# Changing a minibinder against a Streptomyces carrier domain-containing protein

The target is a carrier domain-containing protein from Streptomyces, and the sequence shown may be one domain of it.

Target sequence: MQTDTTPGELTDRVRAIWAEVLGRSDFSDSESFFETGGHSLLASKVMARLGRAVGTRLSMQLIFDHRTVEQLAAAVQAQLAAGAAAAAPETTTA

Starting minibinder, 93 residues: SGPFDDLSEGELRNLRANVREFVEQVLELPSLSDAAHAVRITPPGEEPTPAQAREAIKILEEFLDILRDLGEYDLAERLERKLNRFKEEARNQ

Structure prediction before any mutation:
Amino acid sequence: MQTDTTPGELTDRVRAIWAEVLGRSDFSDSESFFETGGHSLLASKVMARLGRAVGTRLSMQLIFDHRTVEQLAAAVQAQLAAGAAAAAPETTTA
Amino acid sequence: SGPFDDLSEGELRNLRANVREFVEQVLELPSLSDAAHAVRITPPGEEPTPAQAREAIKILEEFLDILRDLGEYDLAERLERKLNRFKEEARNQ
Repeated sequence: MQTDTTPGELTDRVRAIWAEVLGRSDFSDSESFFETGGHSLLASKVMARLGRAVGTRLSMQLIFDHRTVEQLAAAVQAQLAAGAAAAAPETTTA
Repeated sequence: SGPFDDLSEGELRNLRANVREFVEQVLELPSLSDAAHAVRITPPGEEPTPAQAREAIKILEEFLDILRDLGEYDLAERLERKLNRFKEEARNQ
């Protein structure tokens, strides 16, 4: 029903998805996806899985711009917060 | 049939949208060098090596297979033609 709200839980999800897609877990949260064996094809899988986990589609541009687990988690959190604000009605309620 | 067989329907919908968006960008690229940067095989500011250019083509062929598996046949045909041009560039060094 409700998505994860804690930043640490989102970071943990990002790390787990990266490890699954890359087939390894020996990277830090501050290493670049693209320096640990990632490329655009694997990025597409990461973002597909992460989008499902957070309940909304996430563009591949996010991981292209936010290349580490830390950065991607923060960017996703910011997008979710912005999307919630944009989705909230600002018109009068009947 | 491939590395995406373990995705749920929701994940596949997200994948379809993301793959379509990425491939549409690739179709606008004028060169194999740009493609090697776009697939993130060649770091920014560096010239692709011949090996990196070949790997970029390989990655894009996997995107082609994904498009076909997802039923995106018109986009797949356009990417295939683009790939044929990239392969000619690779042969000309």

The site is mostly helical. The target offers positive charges at K45, R49, R52 and R57, hydrophobic surface at L41, M60 and F64, and small side chains at S40, S44 and A48. Every structure and binding outcome here is computed rather than measured.

Each mutant is built from the running best, initially the starting design, and compared with it. Changes always refer to binder residues.

## E11D, A38E and R40M

Q: How would binding shift if the binder took on E11D, A38E and R40M?

A: It is predicted to weaken, so the starting design stays. In the binder's first helix, E11 lies against target R49 and R52, whereas the shorter D11 only grazes target A48 and R52. Binder position 38 remains marginal, and M40 keeps contact with target F34 and F64 while adding R67. The binder's N-terminal loop also loses contacts with target K45. The decline cannot be assigned to any one change.

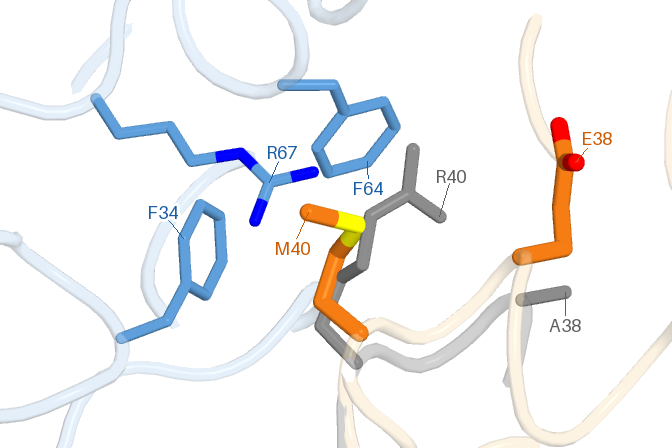
R40M and A38E with target F34, F64 and R67, with old side chains in gray, new ones in orange and target residues in blue. Throughout, dashed lines are the polar contacts of just the one model drawn; a bond that most other predictions lack is treated as absent in the text.

## E62Q

Q: If we introduce E62Q, should we expect the binder to improve?

A: Yes, improvement is expected, and E62Q is carried forward. This position in the binder's third helix rests against target L41 before and after. Glutamine has nearly the shape of glutamate without the charge, so it is probably easier to shield from water beside a hydrophobic side chain.

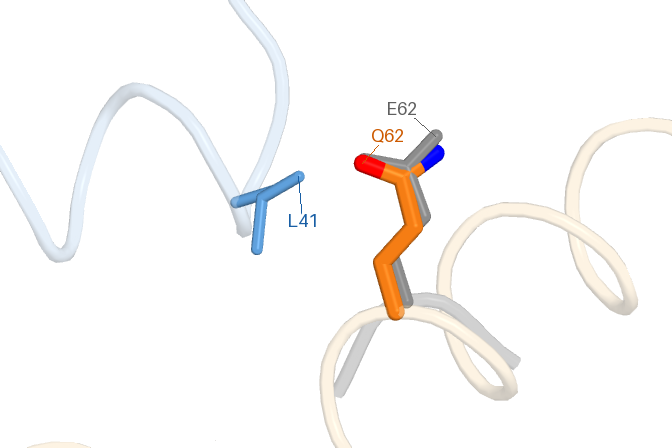
E62Q beside target L41.

## D6N, R40Y and F63Q

Q: Do D6N, R40Y and F63Q leave affinity intact?

A: No, predicted affinity drops, and none is kept. Binder D6 forms salt bridges with target K45 and R49, while neutral N6 finds no lasting partner. Binder Y40 still meets target F34 and F64 and removes a positive charge near target R67. Binder Q63 trades aromatic contact with target S40 for a hydrogen bond. Losing the salt bridges or the ring could outweigh any gains, but this mutant does not separate the effects.

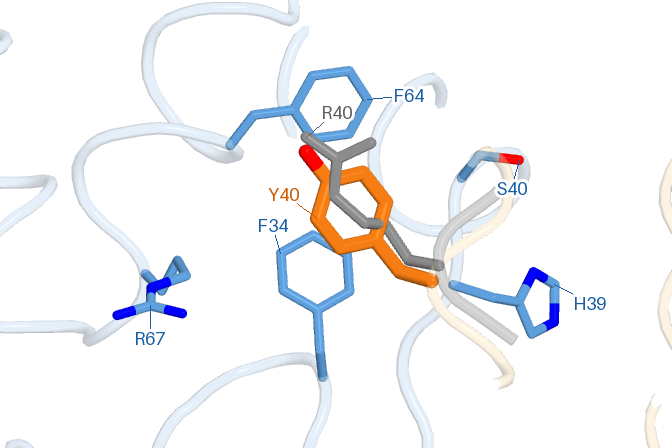
R40Y among target F34, H39, S40, F64 and R67.

## V39A

Q: Does V39A help or hurt?

A: Neither, by prediction, so valine stays. This residue ends the binder's second helix and hydrogen-bonds to target S40 through its backbone. Alanine makes the same bonds, which may explain why trimming the side chain matters little. New contacts elsewhere, such as binder I59 against target L41, bring no net benefit.

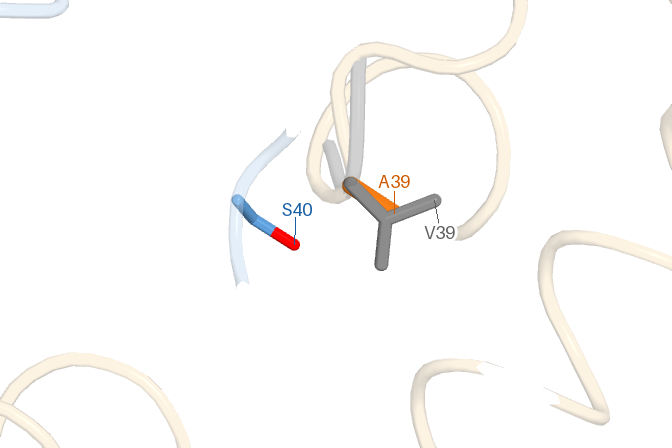
V39A beside target S40.

## L15F

Q: Is the L15F mutant worse at binding than the running best?

A: Yes, it is predicted to be far worse, and it is dropped. L15, in the binder's first helix, fits against the small target residues S44 and A48. Phenylalanine instead meets target L41, S44 and K45, and binder D6 and L7 lose their hold on that lysine. The ring seems too bulky to fit without disturbing its neighbors.

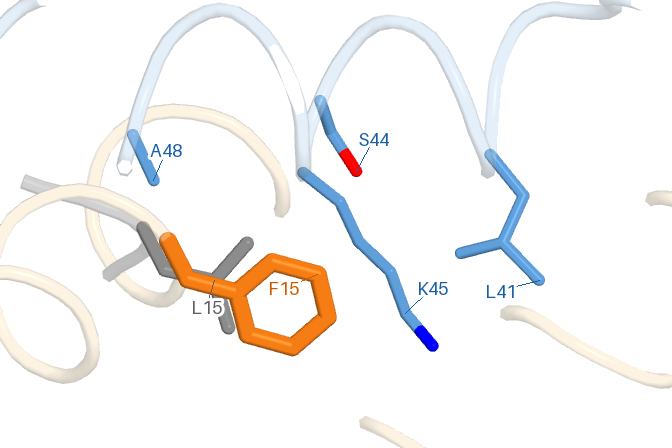
L15F with target L41, S44, K45 and A48.

## L7D

Q: What would happen to binding if the binder took on L7D?

A: It is predicted to strengthen, and L7D joins E62Q in the running best. In the binder's N-terminal loop, L7 lies along target K45 and R49, whereas D7 makes a backbone hydrogen bond to target R52. Binder E11 gains contact with target A48, but binder D6 loses its salt bridges. Extra negative charge may suit this positive patch, though the contacts alone do not clearly explain the gain.

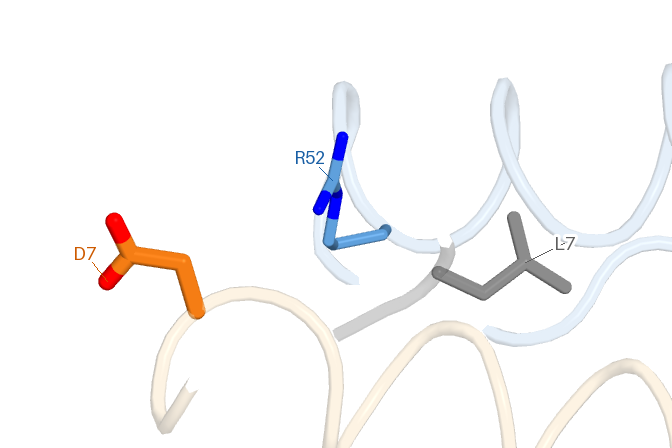
L7D near target R52, with the old binder laid onto the new pose.

## N14R

Q: Should we expect N14R to improve the binder?

A: No, expect a decline, so asparagine stays. From the binder's first helix, N14 hydrogen-bonds to the backbone of target A48. Arginine reaches farther, touching more surface and bonding to the backbones of target G51 and T56 instead. Those gains may not repay the cost of a long, positive side chain beside target R52 and R57.

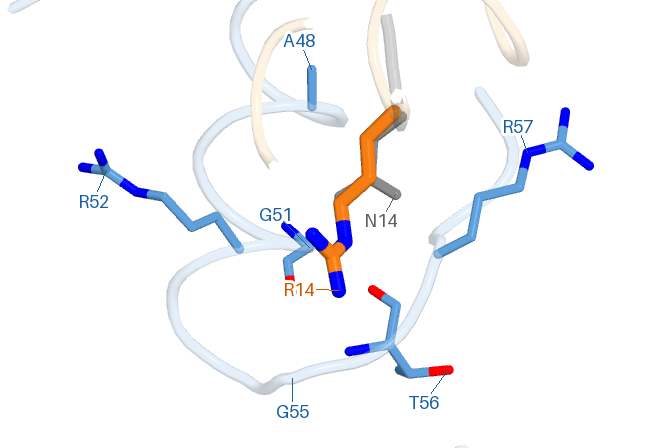
N14R with target A48, G51, R52, T56 and R57.

## A38K

Q: Does A38K leave the binder's affinity intact?

A: No, computed affinity falls, and the running best stands. In the binder's second helix, alanine and lysine alike only brush target S40. The contacts do not explain the decline.

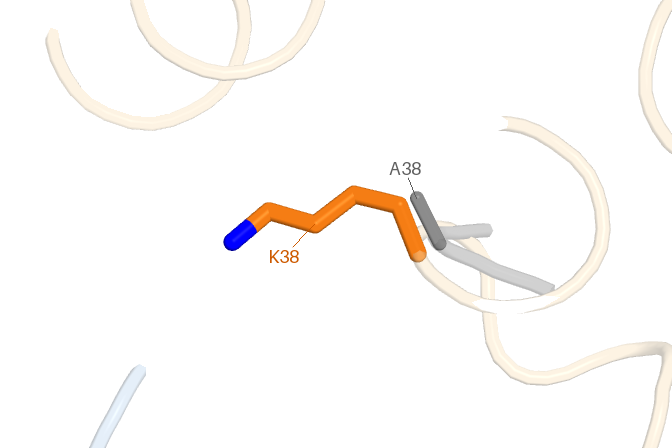
A38K, with no target residue close enough to be drawn.

## L15A

Q: Does L15A help or hurt?

A: It hurts predicted binding badly, so leucine stays. Alanine only skims target A48, where leucine fills the space against target S44 and A48. Binder E11 also loses a salt bridge with target R49, and binder N14 lets go of target A48. Leucine probably helps seat this whole stretch of helix.

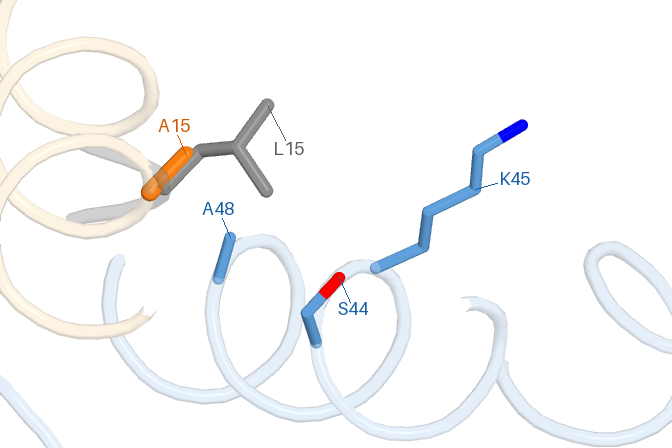
L15A with target S44, K45 and A48.

## A17Q, I41T and I59L

Q: Is the mutant with A17Q, I41T and I59L worse than the running best?

A: Yes, modelled binding is far worse, and all three are dropped. Binder position 17 still touches target R57. Binder T41 loses a faint loop contact with target H39, while binder L59 keeps contact with that histidine and adds target L41. These modest differences neither explain so large a decline nor single out a cause.

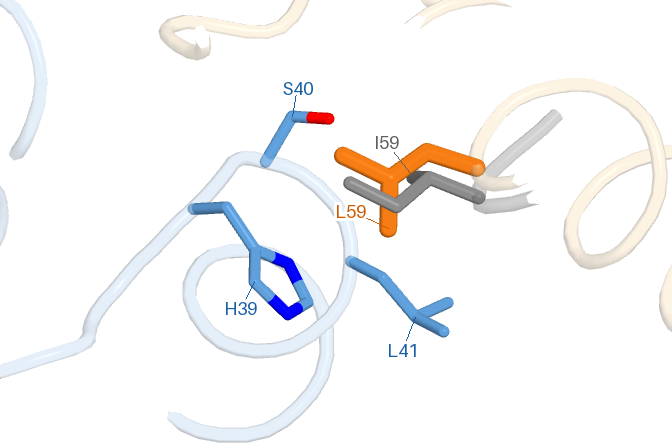
I59L beside target H39, S40 and L41.

## D7L, L32V and A38K

Q: How would binding shift with D7L, L32V and A38K?

A: It is predicted to strengthen, and this mutant becomes the running best, retaining E62Q. The binder settles into a different pose. Its restored L7 lies along target K45 and R49, and its P3 and D6 bond to that lysine again. Binder K38 now hydrogen-bonds to target Q61 through both backbone and side chain, while binder position 32 has no stable target contact before or after.

Earlier, leucine at position 7 and lysine at 38 each fare worse in a single-change comparison. Their value therefore appears to depend on context. L32V might adjust the binder's own packing, but the credit belongs to the combination.

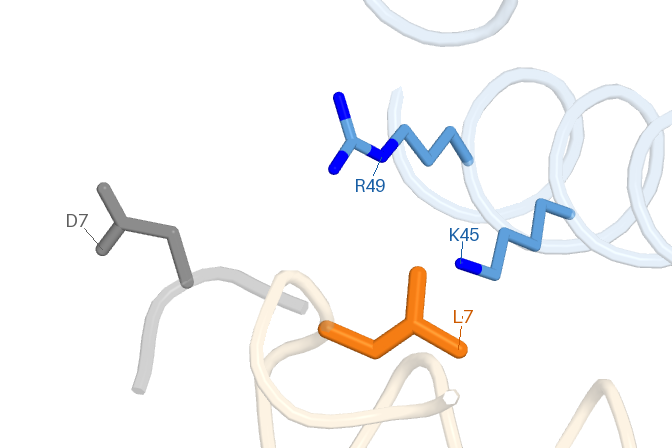
D7L with target K45 and R49, the old binder laid onto the new pose.

## R40G

Q: If we introduce R40G, should we expect an improvement?

A: No, expect no meaningful change, so arginine stays. In the current pose, R40 in the loop after the binder's second helix forms a salt bridge with target D65. Glycine gives that up and only lightly meets target F64 and R67. The bridge seems to contribute little overall, as is common for charge pairs exposed to water.

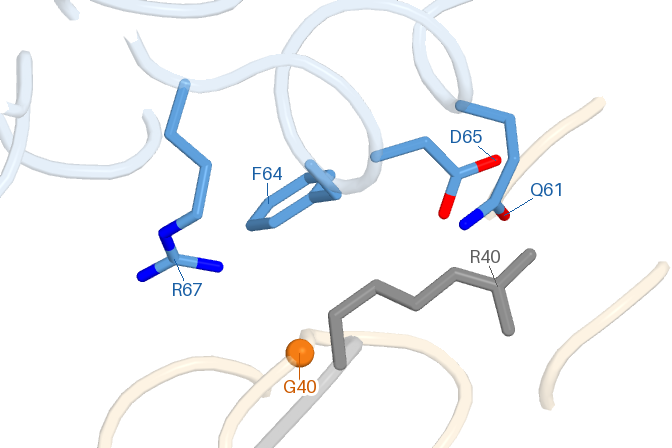
R40G with target Q61, F64, D65 and R67.

## L15A alongside L7, V32 and K38

Q: Does L15A leave affinity intact in this newer background?

A: No, predicted affinity drops steeply, and leucine again stays. Binder L15 now rests on target S44 and K45, whereas alanine scarcely reaches target A48. The pose moves, parting binder L7 from target K45 and breaking the backbone bond from binder K38 to target Q61. Leucine's bulk appears necessary in both backgrounds.

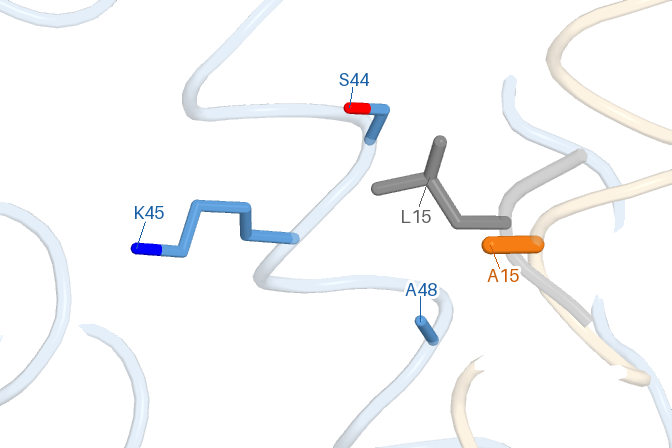
L15A near target S44, K45 and A48.

## P3A

Q: Does P3A help or hurt?

A: It hurts greatly in the prediction and is not kept. Either residue makes a backbone hydrogen bond to target K45, although elsewhere binder V39 loses its bond to target R67. The local contacts do not account for the loss. Proline restricts backbone motion, so it may hold the binder's N-terminal loop in a useful shape.

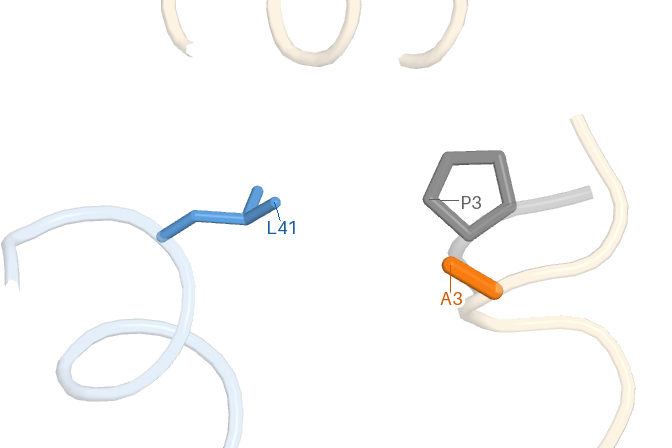
P3A near target L41.

## D6Y

Q: Does the D6Y mutant bind worse than the running best?

A: Yes, it is computed to bind far worse, so aspartate stays. Binder D6 forms salt bridges with target K45 and R49, while tyrosine holds no steady contact. The pose shifts, and binder P3, F4 and L7 lose contacts too. Gains elsewhere, including binder F22 against target S40, do not compensate. The negative charge probably anchors the loop in this design.

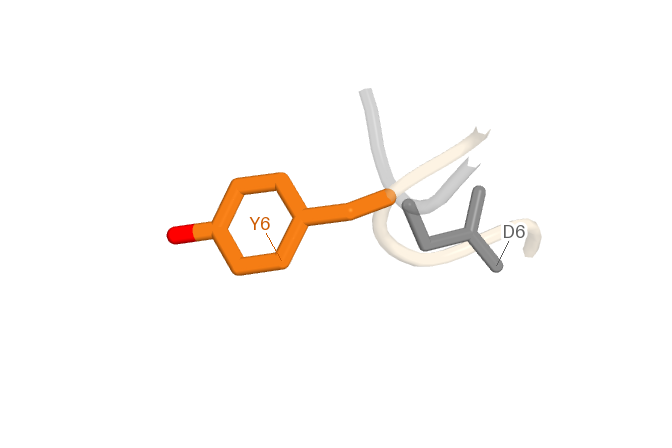
D6Y, with the old binder laid onto the new pose and no target residue close enough to be drawn.

## R40E

Q: How would binding respond if the binder took on R40E?

A: It is predicted to weaken sharply, so the running best stands. Binder position 40 leaves target D65 to touch target F34 and F64 and pair with R67. Meanwhile, binder K38 loses its backbone bond to target Q61. Since glycine is tolerated here, the missing arginine is an unlikely cause. More plausibly, a negative charge near target D65 pushes the interface into a poorer arrangement.

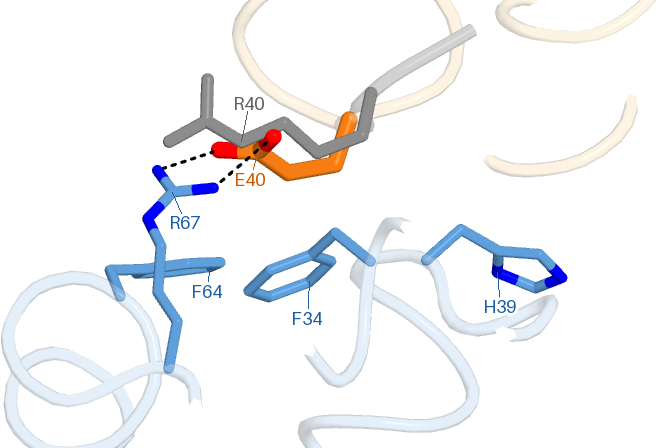
R40E with target F34, H39, F64 and R67, the old binder laid onto the new pose.

## The overall best

The best design carries L32V, A38K and E62Q. It is predicted to bind far better than the start, and its interface is modelled with confidence.

Final sequence: SGPFDDLSEGELRNLRANVREFVEQVLELPSVSDAAHKVRITPPGEEPTPAQAREAIKILEQFLDILRDLGEYDLAERLERKLNRFKEEARNQ

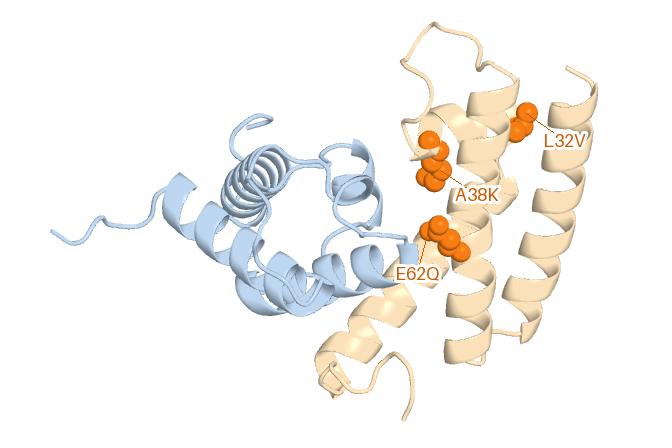
The whole final complex, with the target in pale blue, the binder in pale orange and side chains that differ from the start as orange spheres.

## What this target wants from a binder

The predictions favor a medium-sized hydrophobic side chain, leucine, at binder position 15, against the target helix around S44. In the final pose they also favor proline at binder position 3 and aspartate at 6, with L7 alongside, to hold target K45 and R49. Neutral glutamine is preferred to glutamate at binder position 62. Lysine at 38 reaches target Q61, but is favored only together with binder L7 and V32.

The modelled interface also rests on binder N18 and E21 bonding to target R57, and on binder F22 and F63 covering target M60 and F64. This suggests polar or acidic side chains for the first pair and aromatic ones for the second, although none is tested alone.

The predictions disfavor alanine or phenylalanine at binder position 15, alanine at 3, tyrosine at 6, arginine at 14 and glutamate at 40. Smaller side chains at binder positions 39 and 40 are tolerated where tried, but bring no predicted gain.